# A nanobody against a Brevibacillus PH domain-containing protein

The starting design is a nanobody that lays aromatic side chains from its framework and CDR2 region against a helix of its target, a PH domain-containing protein from Brevibacillus. Its CDR3 loop runs alongside a neighboring target loop.

Target sequence, possibly one domain of the protein: MTKKLSREEIIDTIDKILLAEGTDEEEDLWLEQLSISVPYYQEIYRIIATSTEDLTAEEILDKAKANHKPIIL

Starting design: QLQLVESGGGLVQAGGSLRLSCTASGSANDMGWFRQGPGKEREFVAYIFDKTGMKYYADSVKGRFTISRDNAKNTLYLQMNSLKSEDTAVYYCAAAERSRGIHKNVWGKGTRVTVSS

Predicted structure:
């Protein structure tokens, strides 16, 4: 299943990954779905790893998107 | 409630090494190390994701620090080599505590590392 996820589905997928309550097979699928729909998905993990603040899945996604933008000077 | 206890801090000369430990009171998910130096905000040092084993390091510590974990002991380690004076800080263990819709950290009380020149 390779469908591109909507924003709401992406947020839900991040929630599922954060909760870590799936089987290994389920979590691999969630990562695959995320990687197809979010080209900067590794930035999501970086934000989770480096944050000192409490974050919602939506905030994580939005920070990852903002960090991905190229700086054009 | 999950509790984290750091140990292994102390006074060390520049160029030296220390190993920090953090023992969790129960089963923990993703874990990491953060630090707060004099007059600074708490900053990221290293993090390890439990299921994948992915590791992240701050640029300032890459090649010098190694994060690792002993799953059987619920214990996180930070091996710190080639220590510099700018590594002087209180080092905090963090463990992920997640509920639906929120990522947050549980923090230890910290262990002090002082690097003398």
């Amino acid at each position: 299943m390779t469908k591109k996820l909507s924003r709401e589905e992406i947020i839900d997928t991040i929630d599922k990954i954060l909760l870590a309550e799936g089987t290994d097979e389920e979590e691999d699928l969630w990562l695959e779905q995320l990687s197809i729909s979010v080209p900067y998905y590794q930035e999501i993990y970086r934000i989770i790893a480096t944050s000192t603040e409490d974050l919602t899945a939506e905030e994580i996604l939005d920070k990852a998107k903002a960090n991905h933008k190229p700086i054009i000077l | 409630q999950l509790q984290l206890v750091e140990s292994g801090g102390g006074l060390v000369q520049a160029g030296g090494s220390l190993r920090l430990s953090c023992t969790a009171s129960g089963s923990a998910n993703d874990m990491g190390w953060f630090r707060q130096g004099p007059g600074k905000e708490r900053e990221f040092v290293a993090y390890i994701f439990d299921k994948t084993g992915m590791k992240y390091y701050a640029d300032s510590v890459k090649g010098r620090f190694t994060i690792s974990r002993d799953n059987a002991k619920n214990t996180l380690y930070l091996q710190m080599n080639s220590l510099k004076s700018e590594d002087t800080a209180v080092y905090y263990c963090a463990a992920a505590e997640r509920s639906r819709g929120i990522h947050k950290n549980v923090w230890g009380k910290g262990t002090r590392v002082t690097v003398s020149s």

Numbering is sequential along each chain and follows no antibody scheme. Binder F34, F44, Y47, F49 and Y56 cover the target between Y45 and T52. Binder G101 and H103 form backbone hydrogen bonds with target A57 and L55, while binder K51 forms a salt bridge with target E27. All structures and binding effects here are inferred by computation, not observed.

## The helix face and adjoining loops

Problem: What does Y47S+Y56F, at the edges of the binder's CDR2, do to the starting design?

Solution: Predicted binding is reduced. Both new side chains keep their target partners, but binder F44 loses target A49, binder R98 stops packing against target L18, and the K51 salt bridge disappears. The ring at 47 may help seat the whole nanobody, though the changes are not separated.

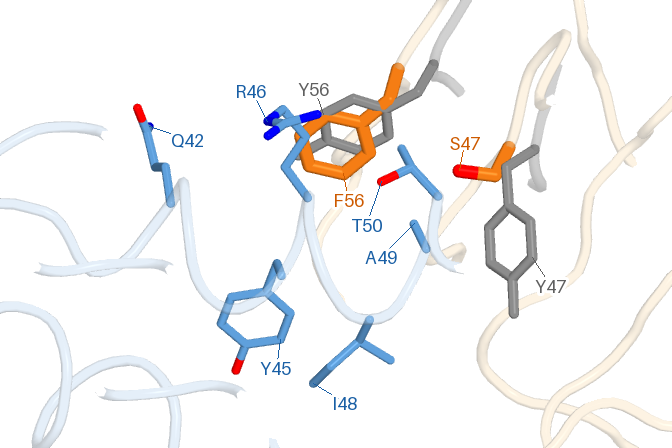
Y47S+Y56F near target Y45, R46 and A49, with old side chains gray, new ones orange and target residues blue. Only one of the repeated predictions is pictured each time, with dashes for its possible hydrogen bonds; the text follows the consensus of the predictions, so the two can differ.

Problem: How does K51H+R100P, spanning CDR2 and CDR3, fare?

Solution: It is a better predicted binder and becomes the best design so far. H51 gives up the salt bridge to target E27 but touches D24 and hydrogen-bonds to D28. P100 rests against target L19, which arginine only grazed, and binder R98 shifts its hydrogen bond from the backbone of target L18 to that of A20. Either change could be responsible.

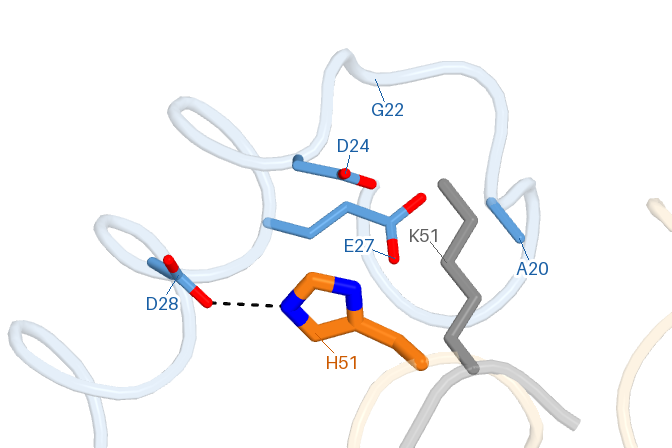
K51H beside target D24, E27 and D28.

Problem: What follows from adding Y47F+G101Y?

Solution: The predicted effect is negative. F47 still meets target A49, and Y101 keeps the backbone bond to target A57 while reaching D15. These contacts do not explain the decline.

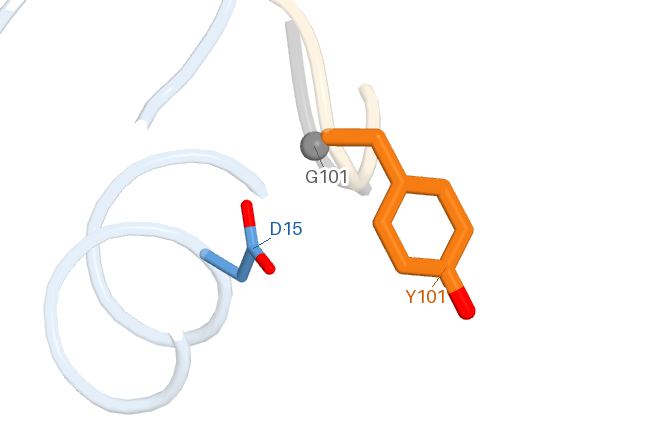
G101Y beside target D15.

Problem: How does CDR3 respond to P100Y+H103M?

Solution: Predicted binding is greatly reduced. Y100 only brushes target L19. M103 adds nonpolar contacts with target L55 and I60 but loses histidine's hydrogen bond to the target I48 backbone, suggesting that extra packing may not replace a well-placed polar bond.

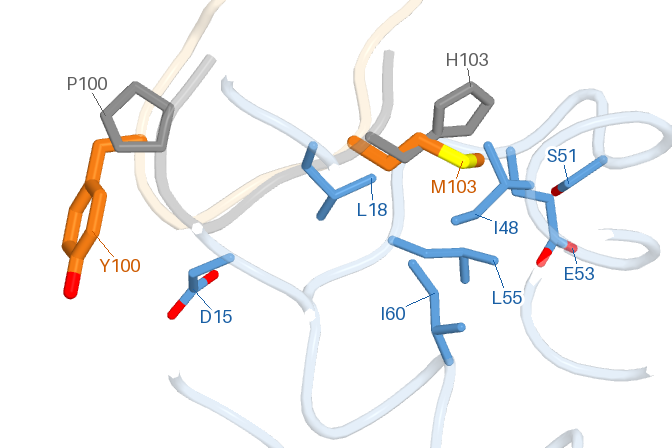
P100Y+H103M among target D15, L18, I48, L55 and I60.

Problem: What is the effect of Y56D+S99M+G101M?

Solution: The calculation strongly disfavors it and finds no reliable binding arrangement. Aspartate removes a ring that covered target Y45, R46 and A49, and M101 adds bulk where glycine bonded to target A57. Either could contribute.

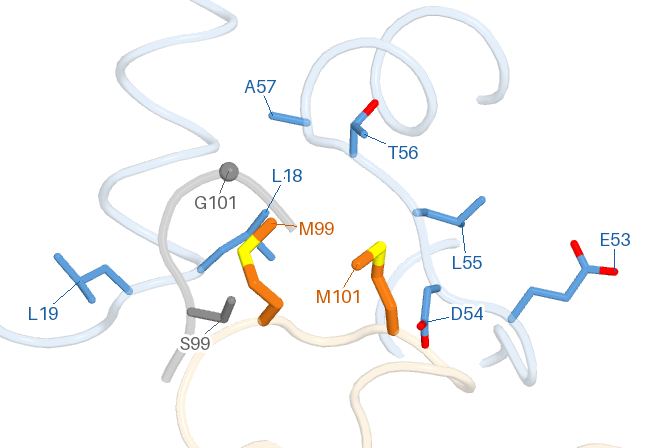
S99M and G101M, overlaid on the earlier design's pose, near target L18, L19 and A57.

## The acidic patch and the backbone pairing

Problem: What happens with H51K+M54W in CDR2 together with S99M in CDR3?

Solution: Predicted binding is improved, and all three changes are carried forward. K51 forms salt bridges with target D24 and D28, as suits a positive side chain at an acidic patch. W54 lays its broad ring against target L31 and Y45, where methionine had no lasting contact. M99 gains a backbone hydrogen bond with target L19.

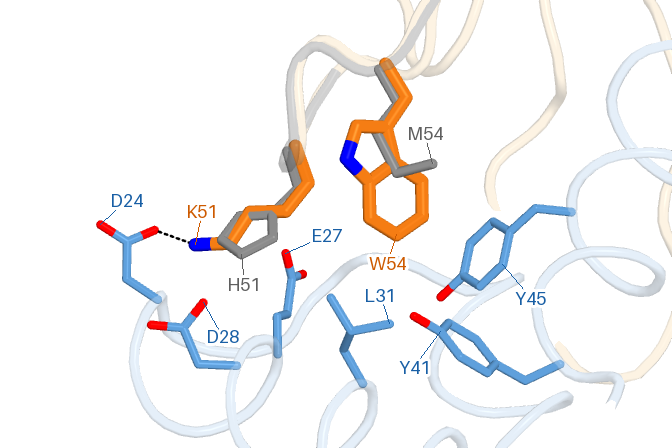
H51K and M54W with target D24, D28, L31 and Y45.

Problem: How does H103W+K104Y, late in CDR3, compare with the best design so far?

Solution: It is a far poorer predicted binder, with no dependable pose. H103 had bonded to the backbones of target I48 and L55, and K104 lay against target D54. Tryptophan may fit this site badly, and tyrosine removes a positive charge beside an acid.

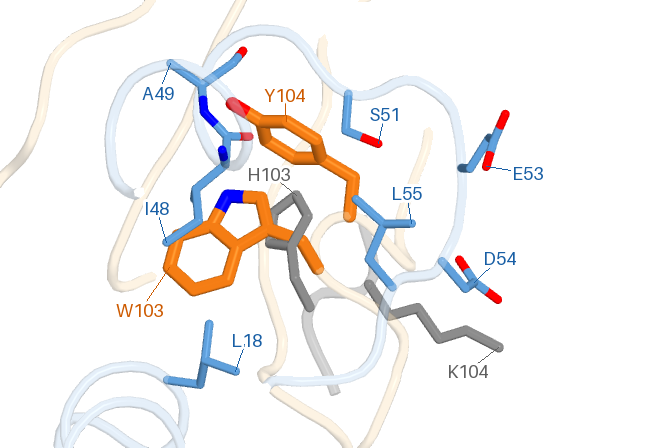
H103W+K104Y, overlaid on the earlier design's pose, near target I48, D54 and L55.

Problem: What does K51N+E97I+M99F do?

Solution: It is predicted to be deleterious. Neutral N51 hydrogen-bonds to target E27 but cannot keep the salt bridges to D24 and D28. I97 finds no steady partner, and binder positions 99 and 101 lose their backbone bonds to target L19 and A57. A new salt bridge from binder K104 to target D54 apparently does not compensate.

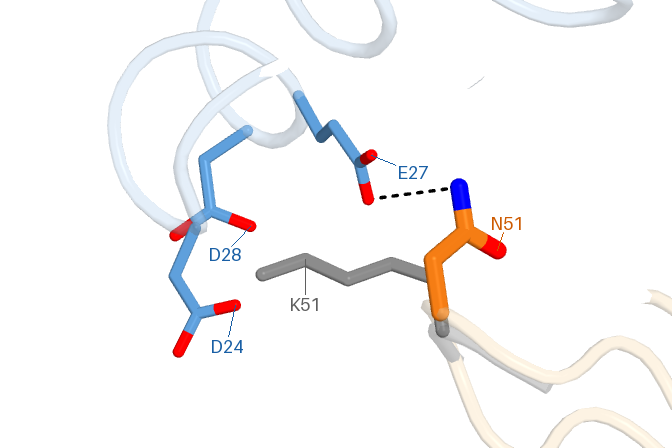
K51N beside target D24, E27 and D28.

Problem: What comes of F49V+N105Y, in CDR2 and CDR3?

Solution: The predicted effect is strongly negative, and the nanobody cannot be placed reliably. Valine probably cannot span target Y45, I48 and A49 as phenylalanine did. Tyrosine also adds bulk where N105 only skimmed target S51 and D54.

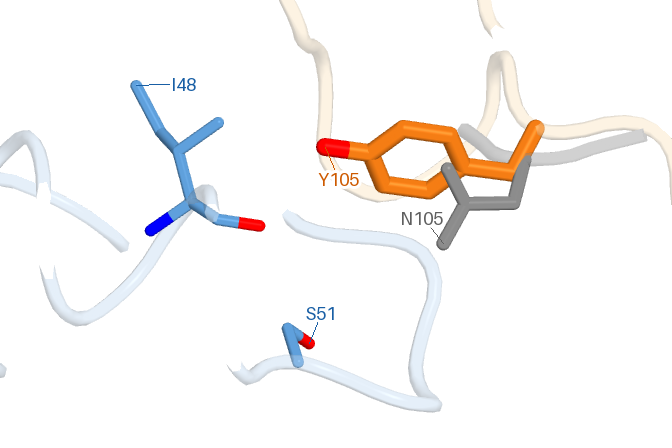
N105Y, overlaid on the earlier design's pose, near target I48 and S51.

Problem: How is Y47V+R98N+G101S expected to behave?

Solution: It is heavily disfavored by the calculation, and its pose is uncertain. The changes remove the ring on target A49, shorten the arginine that reached target L19 and A20, and replace the glycine paired with target A57. Their separate costs are unknown.

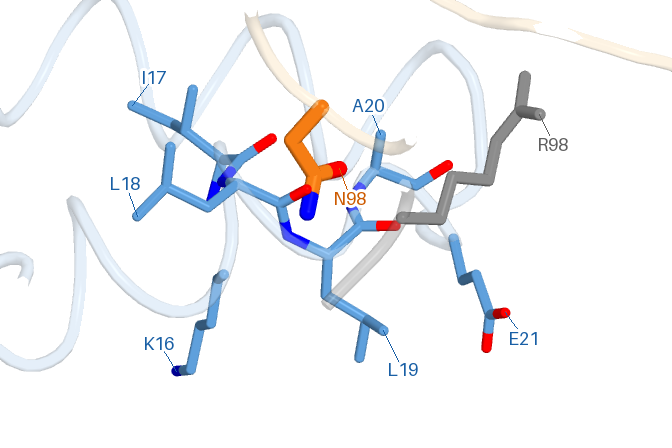
R98N, overlaid on the earlier design's pose, near target L18, L19 and A20.

Problem: Where does K51Y+W54H+K104Y stand?

Solution: Predicted binding is sharply reduced, with no trustworthy pose. Both lysines had faced acidic target residues, and histidine offers target L31 and Y45 less nonpolar surface than tryptophan. Lost charge and lost packing are both plausible causes.

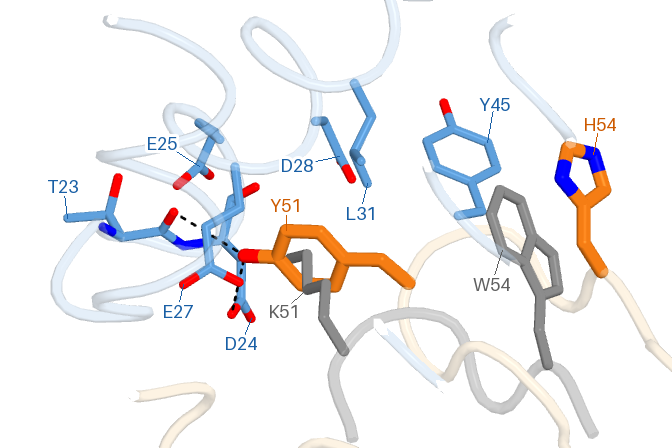
K51Y and W54H near target D24, D28, L31 and Y45.

## The CDR3 rim and the aromatic core

Problem: What is the effect of E97V+M99S, early in CDR3?

Solution: It is predicted to be about neutral, and the best design so far stays. Position 97 grazes target L18 either way. S99 loses the backbone bond to target L19, while binder H103 regains contact with target L18. Methionine at 99 therefore seems dispensable.

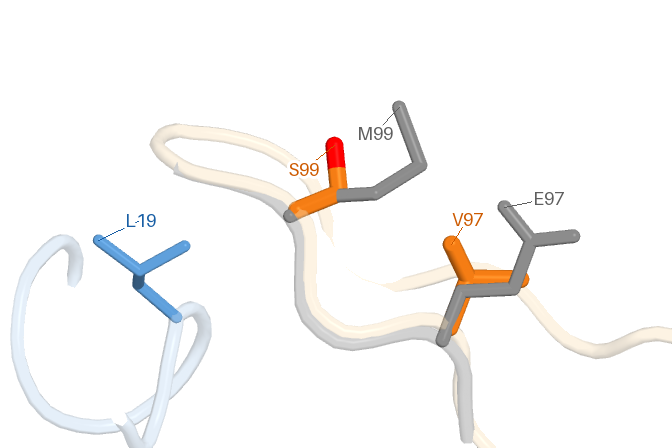
E97V+M99S near target L19.

Problem: How does Y47W+R98T fare?

Solution: This variant is a poorer predicted binder. The larger W47 still reaches only target A49. T98 touches target L19 but loses arginine's packing and hydrogen bond at A20, and the backbone bond between binder M99 and target L19 also goes.

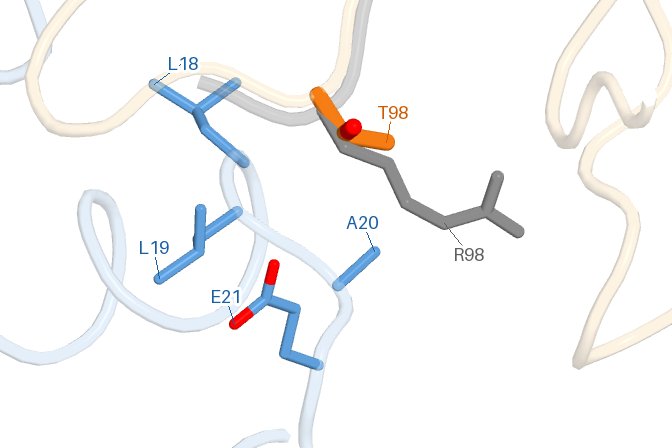
R98T beside target L18, L19 and A20.

Problem: What happens when N29I, in CDR1, accompanies F49T+H103L?

Solution: The combination is predicted to be highly deleterious and yields no convincing pose. N29 had hardly touched the target, so likelier causes are the loss of the F49 ring from the target helix and of the H103 side-chain bond to target I48, which leucine cannot make.

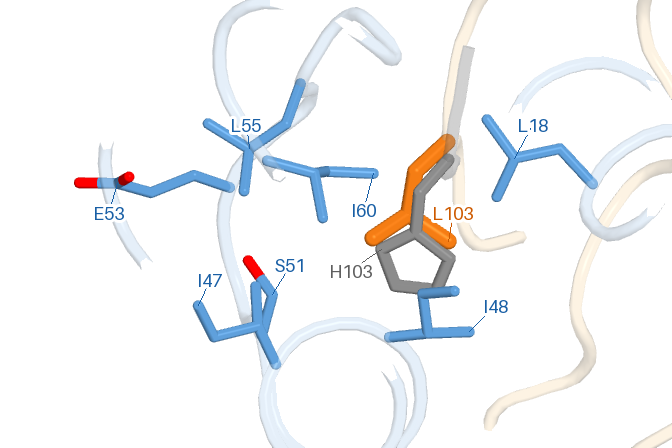
H103L among target L18, I48, L55 and I60.

Problem: What does the aliphatic pair Y47I+F49L do?

Solution: Predicted binding is much reduced, and no pose is well supported. Both new side chains are hydrophobic, which suggests that the surface around target Y45, I48 and A49 needs the size or flatness of a ring at one or both positions.

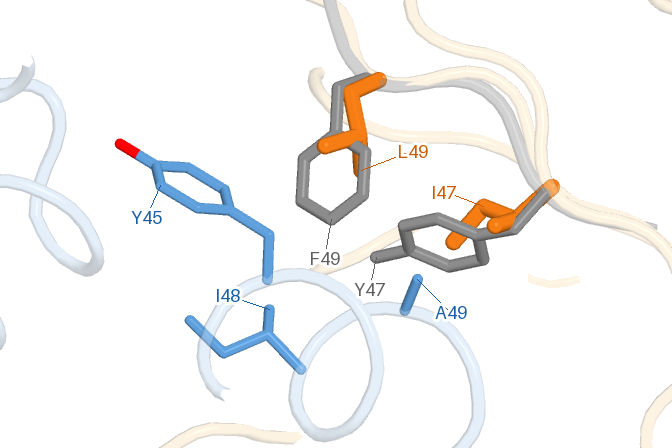
Y47I+F49L facing target Y45, I48 and A49.

## The charged edges

Problem: How does D50K+P100R, in CDR2 and CDR3, compare?

Solution: It is favored by the calculation and becomes the best design so far. Where proline only skimmed target D15 and L19, R100 lies against both and forms a salt bridge with D12. Binder K51 gains a hydrogen bond to the target D24 backbone. Position 50 has no steady contact before or after, though its reversed charge may suit this acidic target.

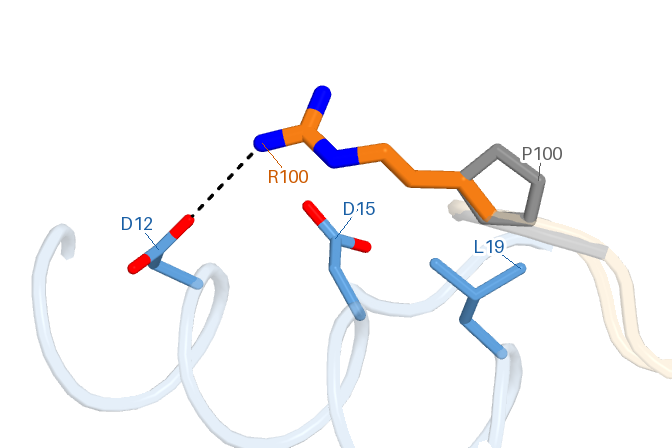
P100R beside target D12, D15 and L19.

Problem: What follows from adding K51N+G101V?

Solution: The result is a much poorer predicted binder without a reliable pose. Asparagine removes the charge that paired with target D28. The earlier K51N variant kept a pose, so branched V101 may do further harm by disturbing the backbone pairing with target A57.

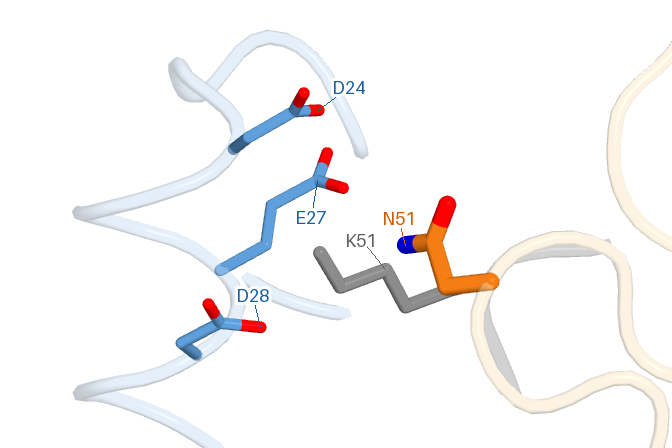
K51N, overlaid on the earlier design's pose, near target D24, E27 and D28.

Problem: What is the effect of Y47N+R98Q?

Solution: The predicted effect is large and negative. N47 still touches target A49, and Q98 keeps the hydrogen bond to target A20. Elsewhere, despite some new packing, binder K51, R100 and G101 lose their bonds to target D24, D12 and A57, respectively. The nanobody may have shifted as a whole.

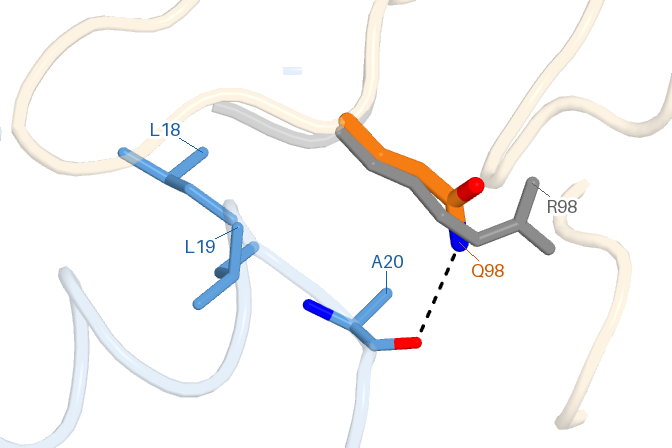
R98Q beside target L18, L19 and A20.

## The whole interface

The best design overall differs from the start by D50K+M54W+S99M. It is a far better predicted binder, with a confidently modelled interface.

Final design: QLQLVESGGGLVQAGGSLRLSCTASGSANDMGWFRQGPGKEREFVAYIFKKTGWKYYADSVKGRFTISRDNAKNTLYLQMNSLKSEDTAVYYCAAAERMRGIHKNVWGKGTRVTVSS

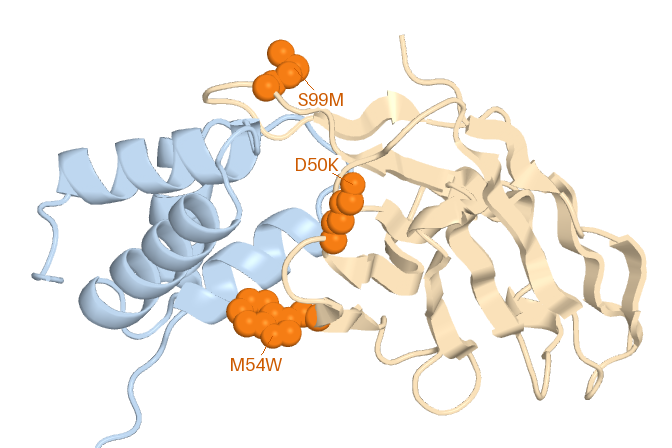
The final complex, with the target pale blue, the binder pale orange and side chains that differ from the start as orange spheres.

The predictions favor an aromatic surface over target Y45 to T52, supplied by binder F34, F44, Y47, F49 and Y56, with W54 extending it to target L31. They also favor long, positive side chains at the acidic edges: K51 toward target D24 and D28, and R100 toward target D12. In CDR3, they favor R98 reaching the target A20 backbone, glycine at 101 pairing with target A57, and histidine at 103 bonding to target I48 and L55. Binder positions 97 and 99 appear more tolerant.

The calculations disfavor variants that replace binder Y47 or F49, shorten R98, add a side chain at 101 or exchange H103 for a hydrophobic residue. Because every variant combines changes, each of these single-position preferences remains an inference.